The antibody Fv covered a patch of β-strands and adjoining loops on a DUF6265 family protein from Brevundimonas, a surface mixing charged, aromatic and aliphatic side chains. Nothing was measured: the structures were predicted, and every outcome was computed from their interfaces.

Target sequence: MLISFLAVAQVATSPVPSDLDWLAGYWLSCDNGREVAEYWSDARGGVLFNTTVNLRGDRVASERTMMAMVEGRLSFVYEPTGPNVVFPMTGLEGRRAVFENAENDFPQRVIYSRDGDVLTGRIEGTIDGQPQAMEWVYQSAELNARCPES

Starting Fv: VH: QVQLVQSGAEVKKPGSSVKVSCKASGGTSSNFAISWVRQAPGQGLEWMGGIDTFFGTTNYAQKFQGRVTITADESTSTAYMELSSLRSEDTAVYYCARIKIPEYARGRGSRAYLDIWGQGTTVTVSS VL: QSALTQPASVSASPGQSITISCTGTSSDSGRMPYISWYQQHPGKAPKLLIFDVDKRASGVSHRFSGSKSGNTASLTISGLQAEDEADYYCSSHLFVVFQVFGTGTKVTVL

Here is the predicted structure of the unmutated complex.
Amino acid sequence: MLISFLAVAQVATSPVPSDLDWLAGYWLSCDNGREVAEYWSDARGGVLFNTTVNLRGDRVASERTMMAMVEGRLSFVYEPTGPNVVFPMTGLEGRRAVFENAENDFPQRVIYSRDGDVLTGRIEGTIDGQPQAMEWVYQSAELNARCPES
Amino acid sequence: QVQLVQSGAEVKKPGSSVKVSCKASGGTSSNFAISWVRQAPGQGLEWMGGIDTFFGTTNYAQKFQGRVTITADESTSTAYMELSSLRSEDTAVYYCARIKIPEYARGRGSRAYLDIWGQGTTVTVSS
Amino acid sequence: QSALTQPASVSASPGQSITISCTGTSSDSGRMPYISWYQQHPGKAPKLLIFDVDKRASGVSHRFSGSKSGNTASLTISGLQAEDEADYYCSSHLFVVFQVFGTGTKVTVL
């Protein structure tokens, strides 16, 4: 019997927080006066920390998330200071990580992927039987870089 | 203090379009969010769609997808809902309501709610 | 079609208490987001009563209370008064501006 090309390789290792170190950095999205930035640490004590900041006009909004082991599974944790929502990882292939929580009302899937200096964050799910998704496409930037003034 | 004032009643023919305005007065913001909800005679409330200028999102109920267009003009604090290809079943009172979004929520259902409602706009579709 | 089901009508005598349920469908099973409640008198626009499951809007009587258990939210009106005769709707926002209304409940004061 041969080691199956894919299944055996996946079974041989369980993902750990440092497998997501490609998230680390400052990620900036600029769109018609909207600025969205994601700050990601590398794995620090088994946790990657995030703050996401949205700016438009005179208004600001922010969220805190992290990647951490929760009950033995590498997970995306939304608002870890509580009340939180935990999305256990269901897939990791190269620089594409998929996290799912079927019990959440929306989203049920969170996806981070990186291609070179482009990071994509995506949320997916169903609302009232209809598929819905939202996606943010970021460029790697110097820490605290701002969108150009329009 | 904030009020939502809608445009006046309309009588329309089948096949035509209607555009209802919703102006926020008594307050100002470069960002706002408005939900459009209609109510046919003797019926319950039916969500049509909404717009939020801070997150840059517009969503429509599936039933109205392709017939409804919701826009906003931040400079005048006015939202618009246009419903095309009108039918007699579209006879209803059309409400706008301000969506209060207490926090950004990428990972859970929203804590948003409709804190202020417009007076309603009666649209009658008759042949 | 609404994903939030309410009883079509509820009636009681003045001074009694009533409870209006708001139940998600199987597609919402185990997931009941933050619920708001609206009161609508005939010929009038709806008015916010309760937000975030159990928080009363400004100026709303303490006779109105909200709760949630599992896939069901409830609005309770204690000390029922004639002015409480109205239609009541639950609602949830599922993502930013995306929204669902309940089927509505007519409350009659006997």

Numbering runs sequentially along each chain. Binder residues carry HC or LC, for heavy or light chain, and unprefixed residues are the target's. Each variant was compared with the parent, the best design up to that point.

HC R106E with LC F98E brought a large predicted loss. In CDR-H3, HC R106 had formed salt bridges with E38 and E63 and packed on W136, while LC F98 had rested against I127 and Q132. The variant had no reliable pose. Glutamate probably suited neither the acidic site nor the nonpolar contact.

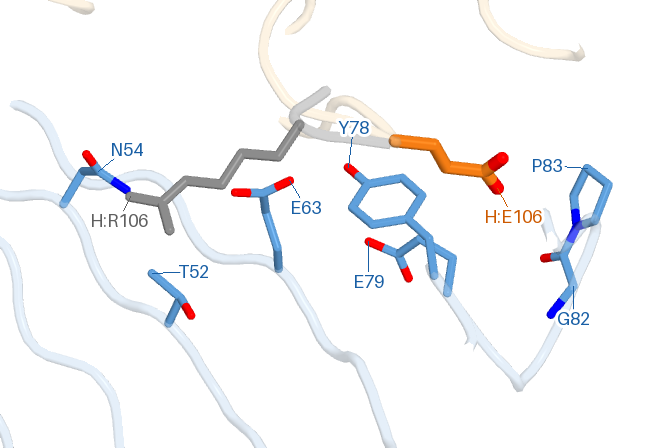
HC R106E, laid onto the parent's pose near E63 and Y78, with the old side chain gray, the new one orange and target residues blue. Only one of the repeated predictions is pictured each time, with dashes for its possible hydrogen bonds; the description keeps to bonds found in a majority of the models.

HC N59S with LC G30H left predicted affinity unchanged. Serine gave up a glancing contact with Q132, and histidine reached V85 where glycine had held nothing. Neither swap was kept.

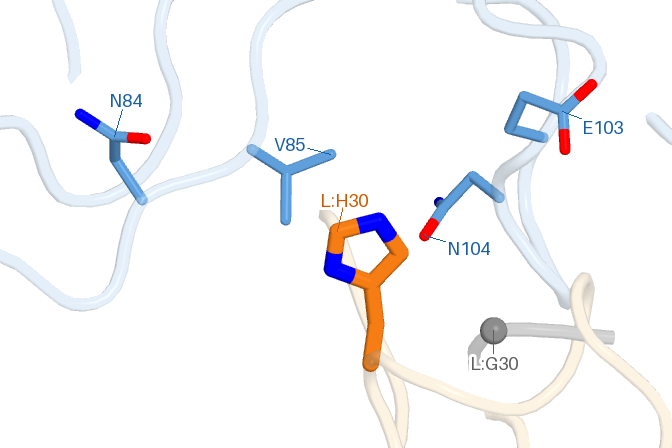
LC G30H near V85, E103 and N104, with the parent laid onto the new pose.

With HC F54Y and LC Y34F, the modelled interface deteriorated sharply. HC F54, in CDR-H2, had nestled among N54, L55, R56 and R59 to A61, whereas LC Y34 had no lasting target contact. An added hydroxyl may have fitted that niche poorly, but no dependable pose emerged, and the LC swap could have acted indirectly.

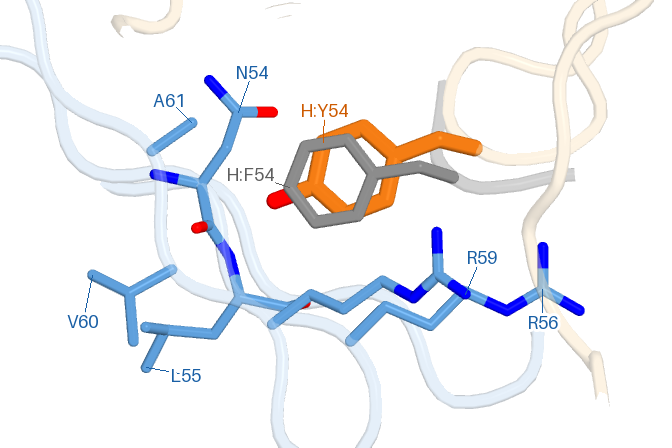
HC F54Y beside N54, R56, R59 and A61.

HC A105S with HC R111K came out ahead in the prediction. Alanine had only brushed E63 and Y78, while serine hydrogen-bonded to Y78. Neither residue at HC 111 engaged the target steadily. A small hydroxyl finding a polar partner was the likelier explanation, though the swaps were not tested apart. Both entered the parent.

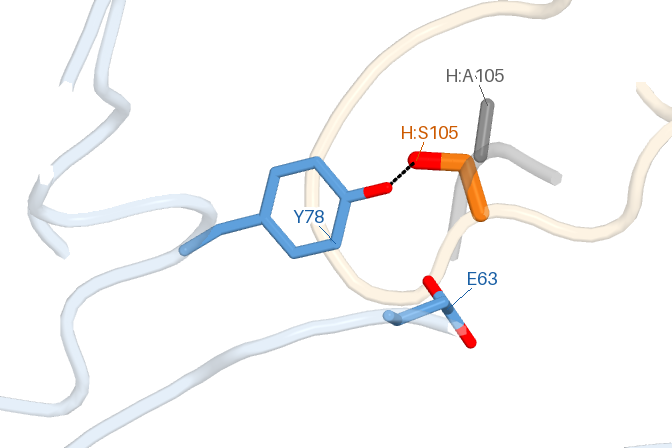
HC A105S beside E63 and Y78.

Predicted affinity decreased with HC S105P and LC P33D. Proline packed on Y78 but could not keep serine's hydrogen bond. At LC 33, aspartate lost proline's contact with D105, perhaps because the acids repelled each other. The parent stayed.

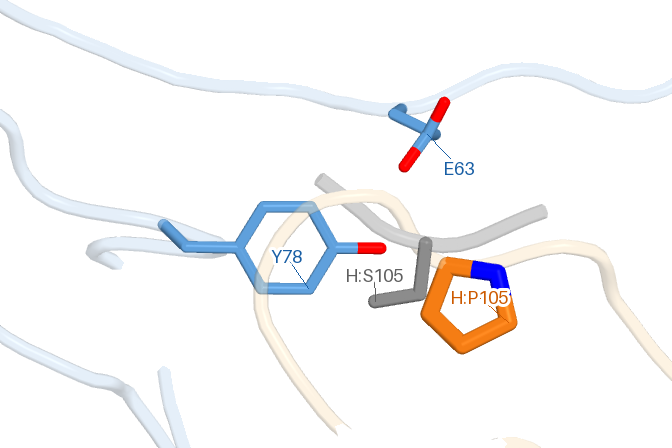
HC S105P beside E63 and Y78.

HC F54M with HC G56D fell far behind in the prediction. Methionine retained R56, R59 and V60 but lost the ring's contacts with N54 and A61. Aspartate, replacing a glycine that grazed R34, put negative charge near D31. Repulsion or lost backbone freedom may have compounded the thinner packing.

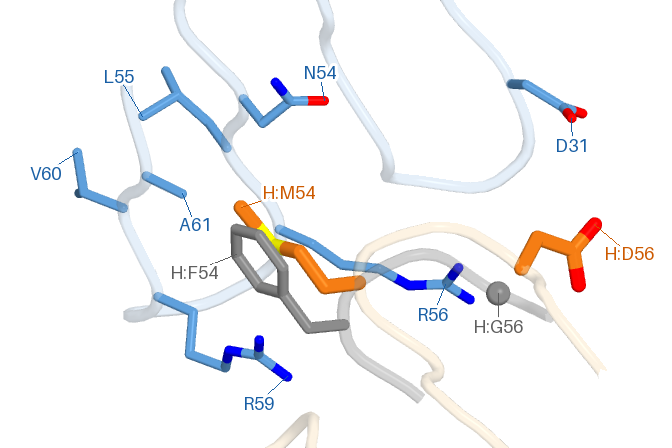
HC F54M and HC G56D near D31, R56, R59 and V60.

HC T53N with HC F54L gave a predicted loss. Leucine packed only on R56, and HC 53 kept its backbone hydrogen bond to R56 but lost the one to R34. Together the swaps seemed to loosen CDR-H2, and both were dropped.

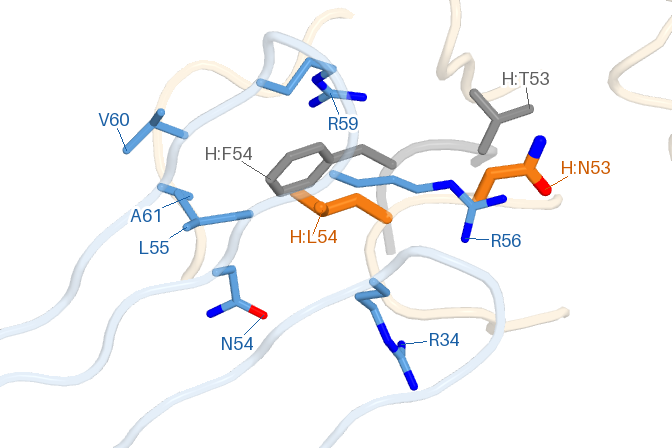
HC T53N and HC F54L near R34, R56 and R59.

The modelled interface improved with HC Y104L and HC G107Y. At HC 104, contact shifted from W136 to R59 and A61. At HC 107, tyrosine preserved glycine's backbone hydrogen bond to N104 and added packing against E63, T65, F76, Y78, F87, V110 and I123. Filling this largely hydrophobic pocket plausibly drove the gain, and the pair was carried forward.

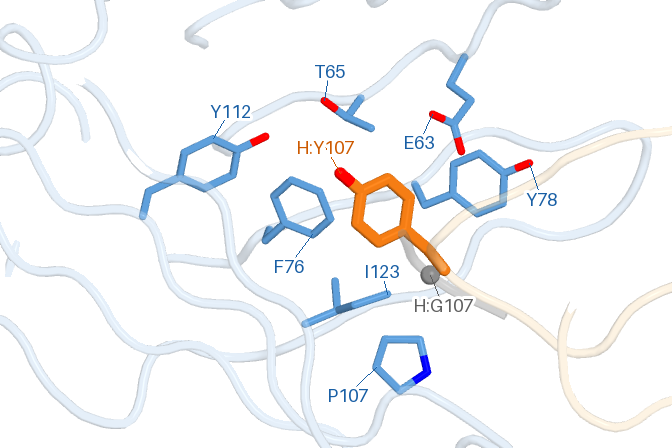
HC G107Y among E63, T65, F76, Y78 and I123.

HC R108K with LC F98Y finished level in the prediction. Lysine lay along Y78, P80 and V85 as arginine had, suggesting that either long side chain could serve, although a backbone bond to F106 disappeared. Tyrosine kept the packing on I127 and D128 and added a hydrogen bond to D128, without net benefit. The parent stood.

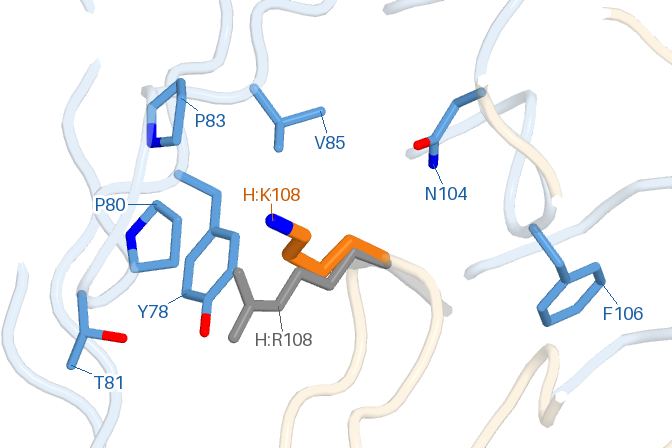
HC R108K beside Y78, P80 and V85.

Predicted affinity increased with HC L104Y and LC F95W. The restored tyrosine touched R59 but gave up leucine's contact with A61. In CDR-L3, tryptophan kept phenylalanine's contacts with F106, I123 and M134 and also reached I127, so the broader ring may have covered this nonpolar patch better. Elsewhere, HC S105 gained a hydrogen bond to E63. This variant became the parent.

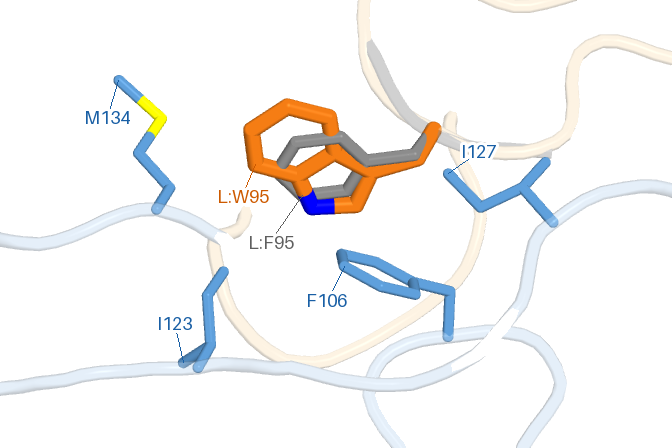
LC F95W among F106, I123, I127 and M134.

HC F54L with LC W95Y made no appreciable predicted difference. Leucine lost V60, A61 and a backbone bond to R34, but this time held N54, L55, R56 and R59. Tyrosine lost I123, while HC E74 gained a salt bridge with R59 that may have compensated. Leucine was thus tolerable here, hinting that its earlier setback involved HC T53N or the different parent. Neither swap was adopted.

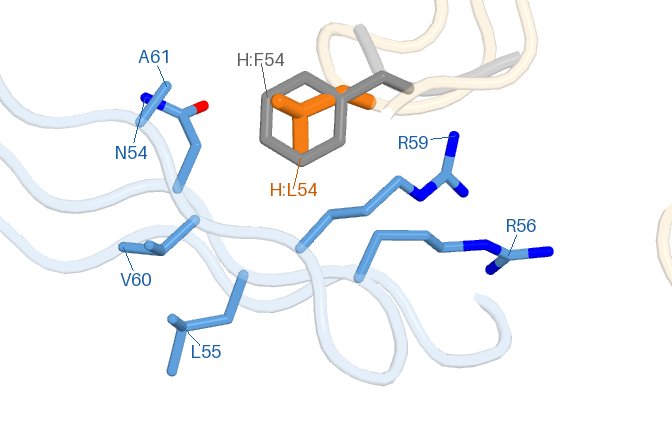
HC F54L beside N54, L55, R56 and R59.

The prediction also held steady for HC Y104F with LC R31Q. The ring traded R59 for E63, and glutamine gave up arginine's salt bridge with D105. HC R106 lost its bonds to E38 and Y138, while HC E103 gained hydrogen bonds to T81. These polar exchanges may have balanced, and the parent remained.

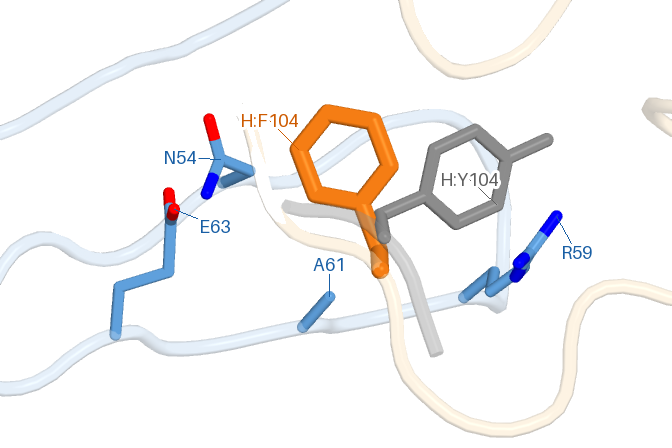
HC Y104F near R59, A61 and E63.

HC N31S with LC D28N yielded neither a predicted gain nor a loss. Serine still hydrogen-bonded to R59 but no longer packed on it or bonded to the R56 backbone. Asparagine, replacing an aspartate that skimmed D105, bonded to the backbone of D105, T126 and D128. A neutral amide plausibly suited that acidic loop, but the pair was not kept.

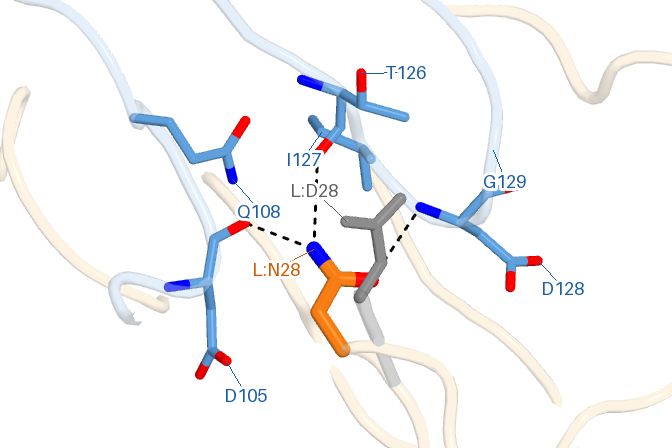
LC D28N near D105, T126 and D128.

HC N31Y with LC F98M came out behind in the prediction. Tyrosine lost asparagine's bond to the R56 backbone but packed on R56 and R59 and hydrogen-bonded to D58 and the R59 backbone. Methionine spread beyond I127 to F106, Q132 and M134. These richer contacts did not explain the loss. The cost may have lain elsewhere, since HC R106 lost its salt bridge with E63, HC T57 left M134 and LC W95 left I127.

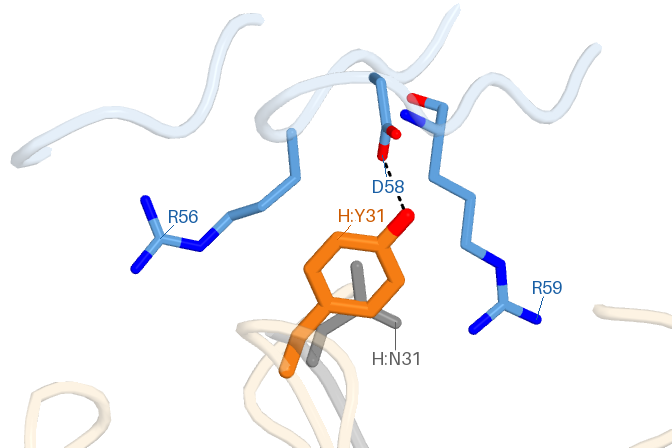
HC N31Y beside R56, D58 and R59.

The best design was therefore the parent carrying HC A105S, HC G107Y, HC R111K and LC F95W, with HC 104 back at tyrosine. Its interface was confidently modelled, and its predicted affinity far exceeded that of the starting Fv.

Final Fv: VH: QVQLVQSGAEVKKPGSSVKVSCKASGGTSSNFAISWVRQAPGQGLEWMGGIDTFFGTTNYAQKFQGRVTITADESTSTAYMELSSLRSEDTAVYYCARIKIPEYSRYRGSKAYLDIWGQGTTVTVSS VL: QSALTQPASVSASPGQSITISCTGTSSDSGRMPYISWYQQHPGKAPKLLIFDVDKRASGVSHRFSGSKSGNTASLTISGLQAEDEADYYCSSHLWVVFQVFGTGTKVTVL

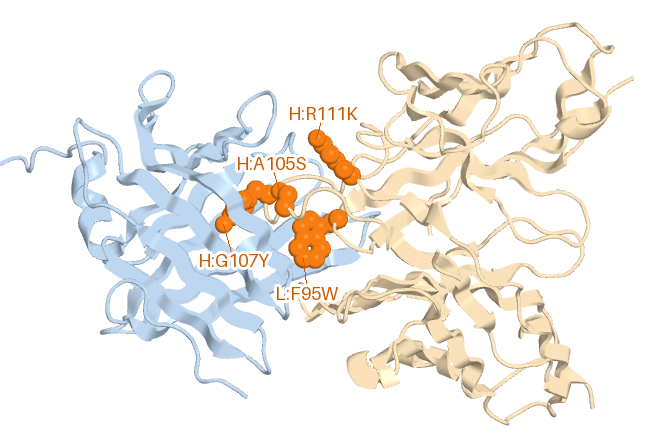
The final complex, with the target pale blue, the binder pale orange and side chains that differ from the start as orange spheres.

Because swaps came in pairs, preferences at single positions remained inferences. The predictions favored a CDR-H3 with a small hydroxyl at HC 105 for Y78 and E63, arginine at HC 106 for E38 and E63, and tyrosine at HC 107 for the pocket lined by F76, Y78, F87 and I123. A long basic side chain fitted at HC 108, while HC 104 was more forgiving. On either side, they favored phenylalanine at HC 54 against the N54 to A61 stretch, with leucine tolerated in one setting, and an aromatic at LC 95 over F106, I127 and M134, with tryptophan in the best design.

The predictions disfavored variants that placed acids near E38, E63, D31 or D105, or against I127. They also went against those with tyrosine or methionine at HC 54, asparagine at HC 53, proline at HC 105, or tyrosine at HC 31 together with methionine at LC 98. Extra contacts at the edge of the site did not by themselves ensure a predicted gain.